# Fitting an antibody to the aromatic face of CspD

A tryptophan, the only one in the protein, marked our site on the cold shock-like protein CspD from Pseudomonadota. It sat on a strand, with a patch of phenylalanines beside it and a lysine-bearing loop just beyond.

Here was the target: MPTGTVKWFNNAKGFGFILPEGGGEDLFAHYSSVEMDGYRTLKAGQPVSFDIEQGDKGLHAKHIRVLKTPASADDSESQDNEKAPNLEDHLITES

And here was the starting antibody Fv: VH: QVQLQESGGDLVKPGGSLRLSCAASGFTATVSYPNWVRQAPGKGLEWLSSILEIIDTINYADSVKGRFTISRDNAKNSLYLQMNSLRAEDTAVYYCARETWEKSEDPLEVYWGQGTLVTVSS VL: QSALTQPPSASGSPGQSVTISCTGTSSDVRNIDFVSWYQQHPGKAPKLMIYEVSKRPSGVPDRFSGSKSGNTASLTVSGLQAEDEADYFCSSDINGKNIVFGGGTKLTVL

The two are predicted to dock like this:
Amino acid sequence: MPTGTVKWFNNAKGFGFILPEGGGEDLFAHYSSVEMDGYRTLKAGQPVSFDIEQGDKGLHAKHIRVLKTPASADDSESQDNEKAPNLEDHLITES
Amino acid sequence: QVQLQESGGDLVKPGGSLRLSCAASGFTATVSYPNWVRQAPGKGLEWLSSILEIIDTINYADSVKGRFTISRDNAKNSLYLQMNSLRAEDTAVYYCARETWEKSEDPLEVYWGQGTLVTVSS
Amino acid sequence: QSALTQPPSASGSPGQSVTISCTGTSSDVRNIDFVSWYQQHPGKAPKLMIYEVSKRPSGVPDRFSGSKSGNTASLTVSGLQAEDEADYFCSSDINGKNIVFGGGTKLTVL
């Protein structure tokens, strides 16, 4: 299972890029490909696993899962599920 | 130099159809998010439709859903808006706007065309 | 029917500061953290002045600044100049799908 680290993710637009472990081309990540409960988003620095799909303009990450949640004391270091519920339409899990 | 150029605005009768075009030049971004936005005379801005090009995800405002169709032609680097069943309230200046990002970091660039006037009148 | 509410007008004298508010209605717009501000002079296309609440694109003077408190974003124009007279619109994305604009604020420089 390919793994990597979230490079950046724009929570309002719902997309960003992942740095693959071991190098190589950065992968496009869209919130609809993120597998998590609640509001689907990613945060820079999160370790993730994913499948790789070839797109027309480069590689896309699919079936994205967060491997490890940073330790936190209620006020997480980034935008995670509890910080982002303001955008409830990002709760789309079906398709 | 990125430039966006709209065309196709015209005077049409209610119930008519019109196709707007937006040609882009100088454009090389990794992620491109073209939009159509309109502005009725003396009024504010209204977002109409977008394509997130990298995955071809299309969205429409409720006000135009079912009547307007956004599309693109990659070979011509062009964006289109097909407008059917036009109404008086569709009278506006129509802008194409394009948001872009690169892979290496989170830069946002936003480009706007000059607008094209659509008048729907009996 | 904008989900973002702005005052219809604002004014100030040259050299003063003016703040324009943009308030999300609680049921329709919740992501005030990613508000953008656009300036529009008559007959011209809008120009991006601020994105992600407080970030300034290259070429925008630092007398334009943005902030937020609760569900209200604010654009502050300090050191007002005649060329700042324009319409100002806030905007936000809704769930990465739709974009909404505020109704706009006409800024007059007295």
């Amino acid at each position: 299972m390919p793994t990597g680290t979230v490079k950046w993710f724009n929570n309002a637009k719902g997309f960003g890029f992942i740095l693959p472990e071991g190098g190589g081309e950065d992968l496009f990540a869209h919130y609809s490909s993120v597998e998590m409960d609640g509001y689907r988003t990613l945060k820079a620095g999160q370790p993730v696993s994913f499948d790789i799909e070839q797109g027309d303009k480069g590689l896309h990450a699919k079936h994205i899962r967060v491997l490890k949640t940073p330790a936190s004391a209620d006020d997480s270091e980034s935008q995670d599920n509890e910080k982002a519920p303001n955008l409830e339409d990002h709760l789309i899990t079906e398709s | 130099q990125v430039q966006l150029q709209e065309s196709g605005g015209d005077l049409v009768k209610p119930g008519g159809s019109l196709r707007l075009s937006c040609a882009a030049s100088g454009f090389t971004a990794t992620v491109s998010y073209p939009n159509w936005v309109r502005q009725a005379p003396g009024k504010g801005l209204e977002w109409l439709s977008s394509i997130l090009e990298i995955i071809d995800t299309i969205n429409y405002a409720d006000s135009v859903k079912g009547r307007f169709t956004i599309s693109r032609d990659n070979a011509k680097n062009s964006l289109y808006l097909q407008m059917n069943s036009l109404r008086a309230e569709d009278t506006a200046v129509y802008y194409c706007a394009r948001e872009t990002w690169e892979k290496s970091e989170d830069p946002l660039e936003v480009y706007w065309g000059q607008g094209t006037l659509v008048t729907v009148s009996s | 029917q904008s989900a973002l509410t702005q005052p219809p007008s604002a004014s100030g004298s040259p050299g003063q500061s003016v703040t324009i508010s943009c308030t999300g209605t609680s049921s329709d717009v919740r992501n005030i953290d990613f508000v953008s501000w656009y300036q529009q002079h008559p007959g011209k296309a809008p120009k991006l002045m601020i994105y992600e609440v407080s970030k300034r694109p290259s070429g925008v003077p630092d007398r334009f600044s943005g902030s937020k408190s609760g569900n209200t974003a604010s654009l502050t124009v300090s050191g007002l100049q005649a060329e700042d007279e324009a319409d100002y619109f806030c905007s936000s994305d809704i769930n990465g799908k739709n974009i909404v604009f505020g109704g706009g604020t006409k800024l007059t420089v007295l």

Every structure and every change in binding you will meet was computed, and none was measured. Antibody residues carry H: or L: for the heavy or light chain, target residues have no prefix, and numbering runs sequentially along each chain.

At the outset, the heavy chain covered W8, F15, F17 and F28, the light chain met N11 and A12, and both reached K13. Each design was built on, and compared with, the best so far, which we will call the template.

## H:Y33D, H:I54T and L:R30A

For H:Y33D, H:I54T and L:R30A together, the predicted call was far worse. In the template, H:Y33 lay against K13, H:I54 against F28 and L:R30 against N86. Afterwards the antibody could not be placed reliably. Lost packing was a plausible cause, but no single substitution could be blamed.

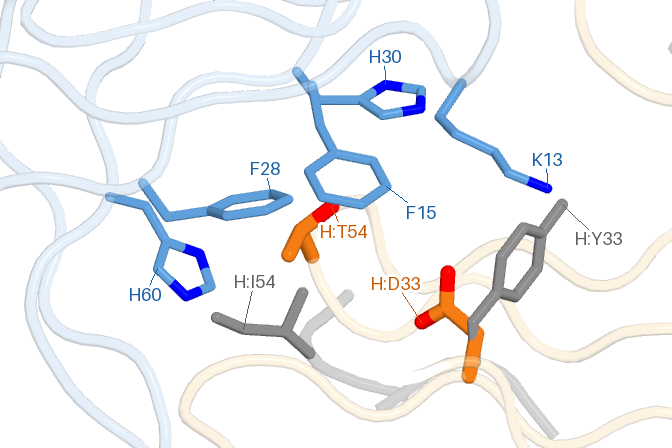
H:I54T and H:Y33D are overlaid on the template's pose, with old side chains gray, new ones orange, and target residues K13, F15, F28, H30 and H60 blue. Here and below, any dashes link polar atoms that lie close in one sampled model; only those that persist from model to model count as bonds in the text.

## H:E53K

Predicted affinity after H:E53K stood below that of the template. This CDR-H2 glutamate had only grazed K57; the lysine found no lasting partner, and the pose moved. Putting a positive charge near a target lysine may have turned weak attraction into repulsion.

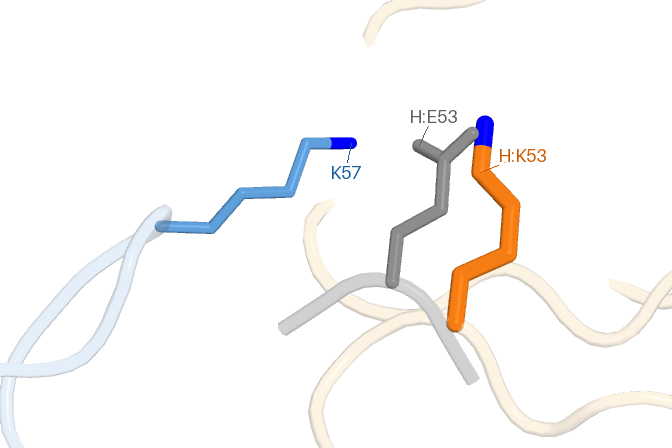
H:E53K is shown beside K57.

## H:K103M

H:K103M gave a worse binder in the prediction. The CDR-H3 lysine had hydrogen-bonded through its backbone to K7 and W8, leaned on F17 and formed a salt bridge with E25. Methionine kept the W8 bond and F17 packing and reached D26, but lost K7 and E25. Apparently it could replace the lysine's greasy stem, but not its charged tip.

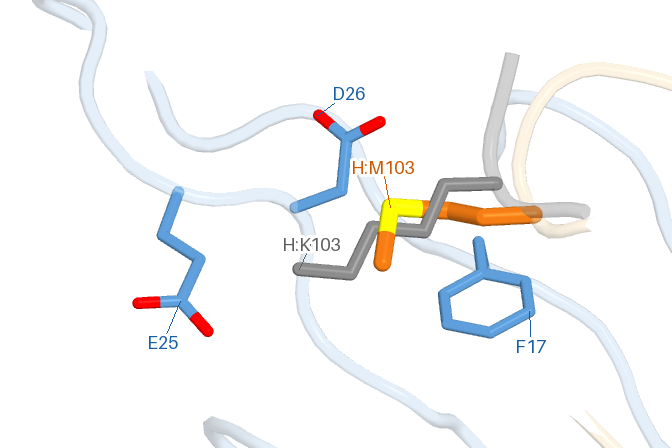
H:K103M appears with F17, E25 and D26.

## H:E105Y

On H:E105Y, the computed call was no real difference. The glutamate's backbone hydrogen bond to W8 gave way to tyrosine packing against that same residue, and H:Y33 picked up F15. The gains and the loss may simply have cancelled.

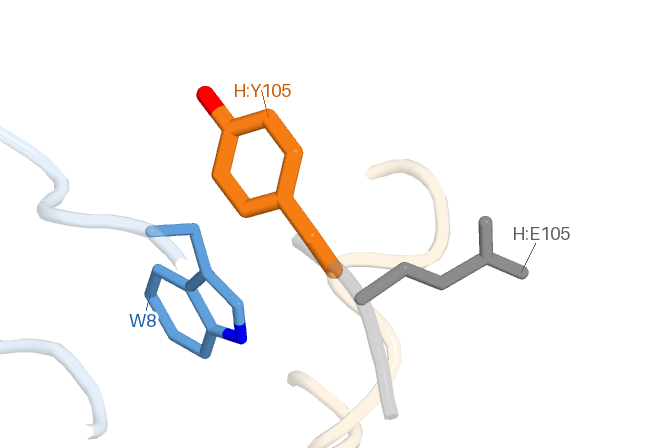
H:E105Y is drawn next to W8.

## H:L52S, L:R30Y and L:D93T

After H:L52S, L:R30Y and L:D93T, modelled affinity fell far below the template's. H:L52 had rested on F15 and L:R30 on N86, while L:D93 had fitted against A12 and K13, pairing with the lysine's charge. No trustworthy pose emerged. Removing a hydrophobic contact and a salt bridge together could explain this, though their shares could not be separated.

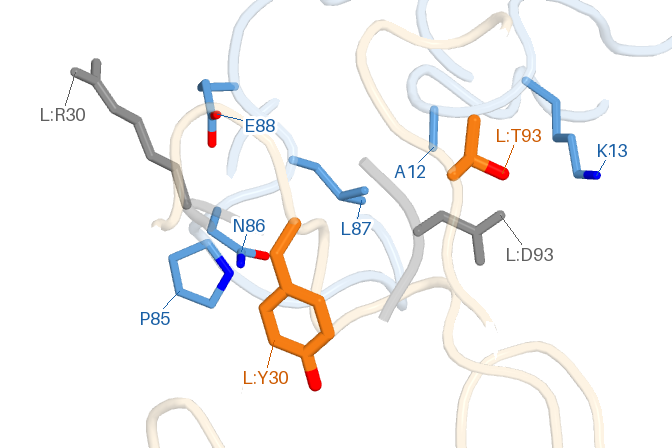
L:D93T and L:R30Y are shown with A12, K13 and the stretch from P85 to E88.

## H:W101Q, H:S104Q and L:G96L

H:W101Q, H:S104Q and L:G96L made a far worse predicted binder. H:W101 had spanned W8, K13 and F15, whereas glutamine reached only W8. H:S104 had brushed K7, and its replacement stayed marginal. In CDR-L3, leucine traded the glycine's backbone hydrogen bond with A12 for packing against A12, K13, Y31, Y39 and H90. The loss of the broad tryptophan ring was a natural suspect, but it was never tested alone.

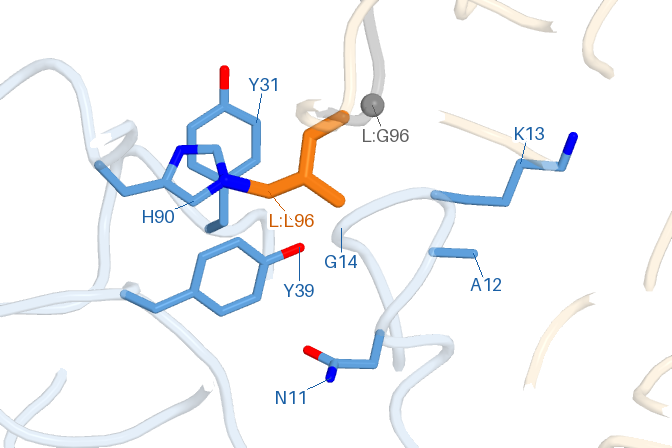
L:G96L sits among target residues including A12, K13, Y31, Y39 and H90.

## H:Y33P

For H:Y33P, the prediction came out worse. Tyrosine had packed against K13, while proline held no consistent contact, and a new salt bridge between H:E53 and K57 did not compensate. Proline probably left the lysine's stem less covered, and it may also have strained CDR-H1.

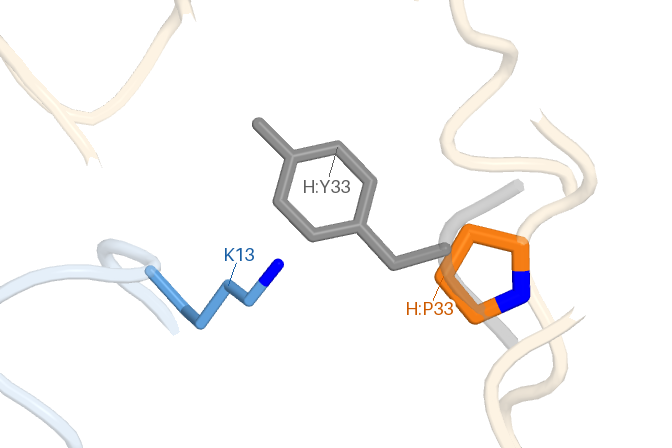
H:Y33P is shown with K13.

## H:L52R

Expected affinity after H:L52R stood far below that of the template. Leucine had sat on F15, and with arginine the complex had no dependable arrangement. Here one substitution was enough, suggesting that a long, charged side chain was poorly suited to this spot on the phenylalanine patch.

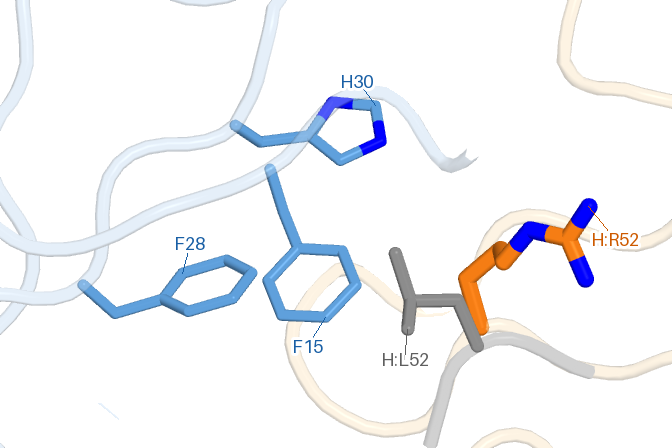
H:L52R appears with F15, F28 and H30.

## L:N95S

L:N95S brought essentially no change in predicted binding. Asparagine had packed against D89 and hydrogen-bonded to it, while the shorter serine scarcely reached it. The backbone bond between L:G96 and A12 also disappeared, so neither bond seemed to be bearing much weight.

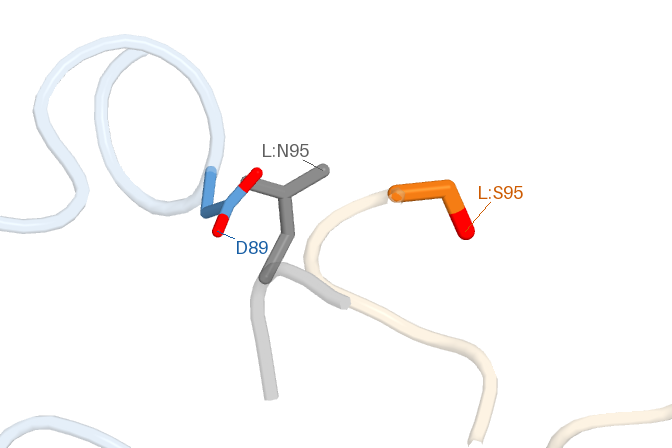
L:N95S is drawn near D89, with the template laid onto the new pose.

## H:Y33I, H:I54A and H:E109N

For H:Y33I, H:I54A and H:E109N, the modelled call was about the same. Isoleucine still met K13, alanine still met F28, and H:109 had no regular target partner before or after. Set beside the earlier polar and proline replacements, this suggested that smaller nonpolar side chains could serve at H:33 and H:54, provided the packing survived.

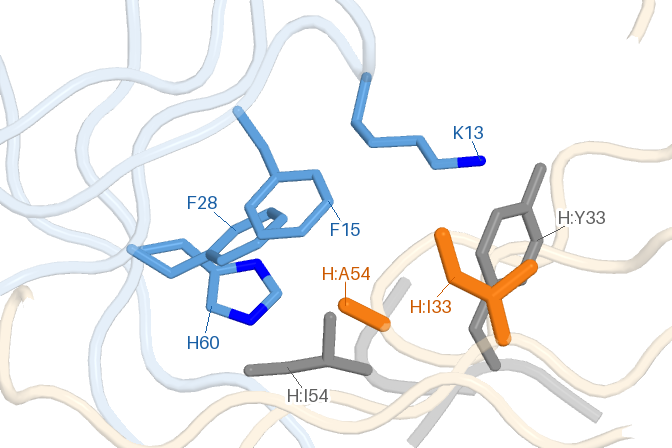
H:I54A and H:Y33I are shown with K13, F15, F28 and H60.

## L:N31L

Computed affinity after L:N31L stood about level with the template's. A faint touch on A12 vanished, while L:N95 gained a backbone hydrogen bond with that alanine. This edge of CDR-L1 appeared tolerant, and the starting design remained our template.

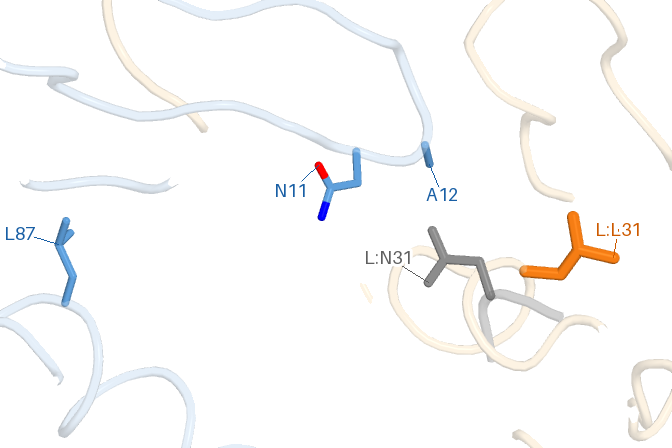
L:N31L appears with N11, A12 and L87.

## H:T30D

H:T30D gave a better predicted binder and became the template. The CDR-H1 threonine had packed against F17, yet aspartate only skimmed that ring. The contacts did not explain the improvement.

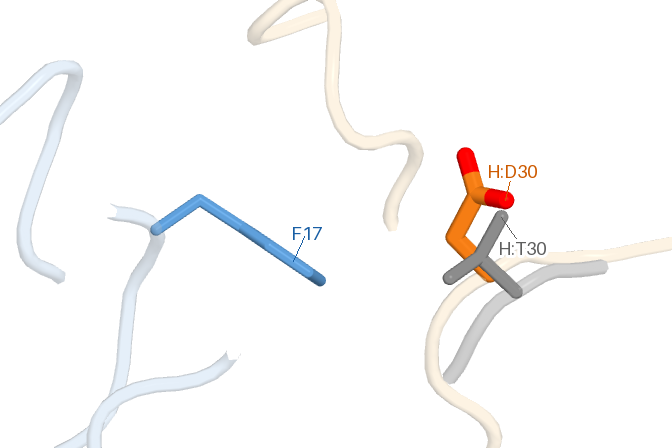
H:T30D is shown beside F17.

## H:D106N

On H:D106N, the predicted call was no appreciable difference. H:D106 had touched W8 in the starting design, but it had no persistent contact in the current template, and neither did asparagine. Without a partner, the charge probably mattered little. The aspartate stayed.

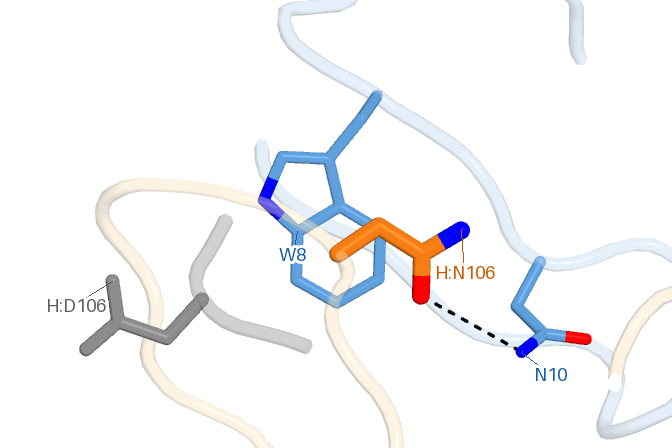
H:D106N is drawn with W8 and N10, with the template laid onto the new pose.

## L:N31H, L:N95D and L:G96N

After L:N31H, L:N95D and L:G96N, predicted affinity rose above the template's, and all three were carried forward. Neither L:31 nor L:95 engaged the target steadily, before or after. L:G96 had by now been only brushing A12 and K13. In a shifted pose, its asparagine replacement hydrogen-bonded to the backbone of N11 and A12 and to Y39, and nestled against K13, G14 and Y31.

An amide can both donate and accept hydrogen bonds, which the leucine side chain tried here could not. That made L:G96N the likeliest contributor, although no design isolated it.

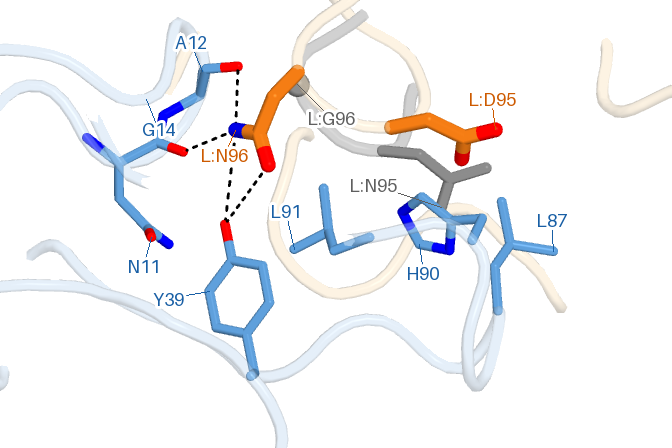
L:G96N and L:N95D are shown with N11, A12, G14, Y39, L87, H90 and L91.

## H:P107D

H:P107D produced a better binder in the modelling and joined the template. Neither proline nor aspartate held on to the target directly. However, the pose shifted, and neighbouring H:D106 now packed against N10 and hydrogen-bonded to it. Releasing the proline's constraint may have let CDR-H3 settle closer to the target loop.

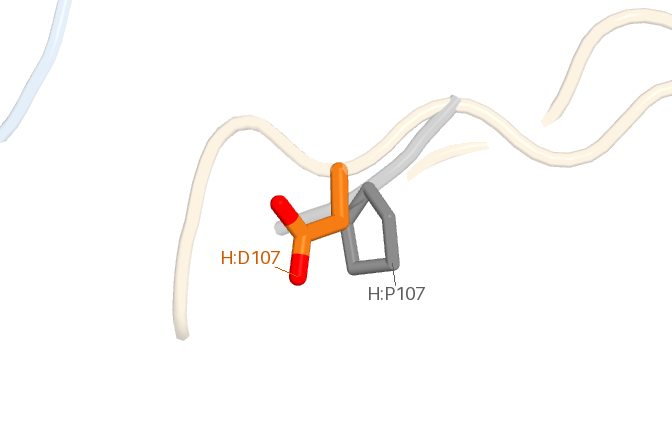
H:P107D is shown alone, with no target residue near enough to draw.

## L:R30E

For L:R30E, the computed call was little or no difference, so arginine stayed. It had made glancing contact with K83, and glutamate made equally light contact with N86. Tolerance of a full charge reversal suggested a peripheral position.

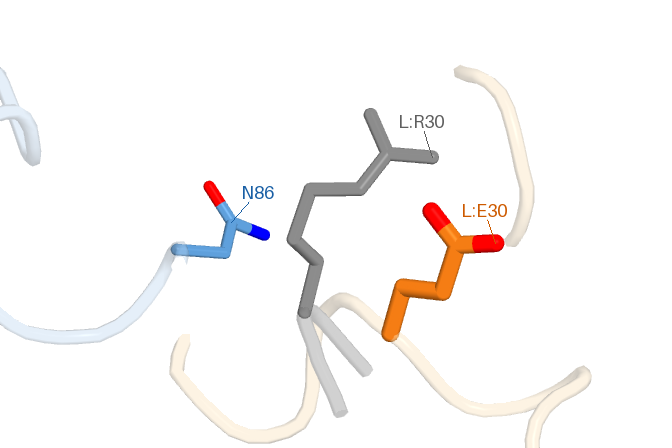
L:R30E appears near N86, with the template laid onto the new pose.

## H:T30D, H:P107D, L:N31H, L:N95D and L:G96N together

The best design overall carried these five substitutions. It was predicted to bind far better than the start, with a confidently modelled interface.

Its sequence was: VH: QVQLQESGGDLVKPGGSLRLSCAASGFTADVSYPNWVRQAPGKGLEWLSSILEIIDTINYADSVKGRFTISRDNAKNSLYLQMNSLRAEDTAVYYCARETWEKSEDDLEVYWGQGTLVTVSS VL: QSALTQPPSASGSPGQSVTISCTGTSSDVRHIDFVSWYQQHPGKAPKLMIYEVSKRPSGVPDRFSGSKSGNTASLTVSGLQAEDEADYFCSSDIDNKNIVFGGGTKLTVL

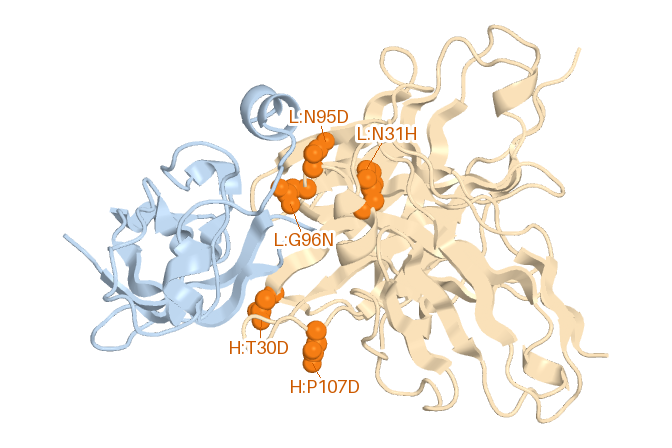
The final complex shows the target in pale blue and the antibody in pale orange, with side chains that differ from the start as orange spheres.

So what did CspD want from a binder? Over F15, F17 and F28, the predictions favored nonpolar cover from H:V31, H:L52, H:I54 and H:I55, with the large ring of H:W101 bridging W8, K13 and F15. Around K13, they favored an aromatic or aliphatic side chain at H:33, with the acids H:E99 and L:D93 meeting the charge. At H:103, they preferred a lysine able to pair with E25.

Along the target loop, the favored design offered hydrogen bonds, from H:D106 and L:E52 to N10 and from L:N96 to N11, A12 and nearby Y39. Aspartate was also preferred at H:30 and H:107, despite little or no direct contact.

The predictions argued against arginine at H:52, lysine at H:53, proline at H:33 and methionine at H:103, and against the combinations that removed H:W101 or L:D93 or made both H:33 and H:54 small and polar. They left more freedom at the rim, at L:30, L:31, L:95 and H:105.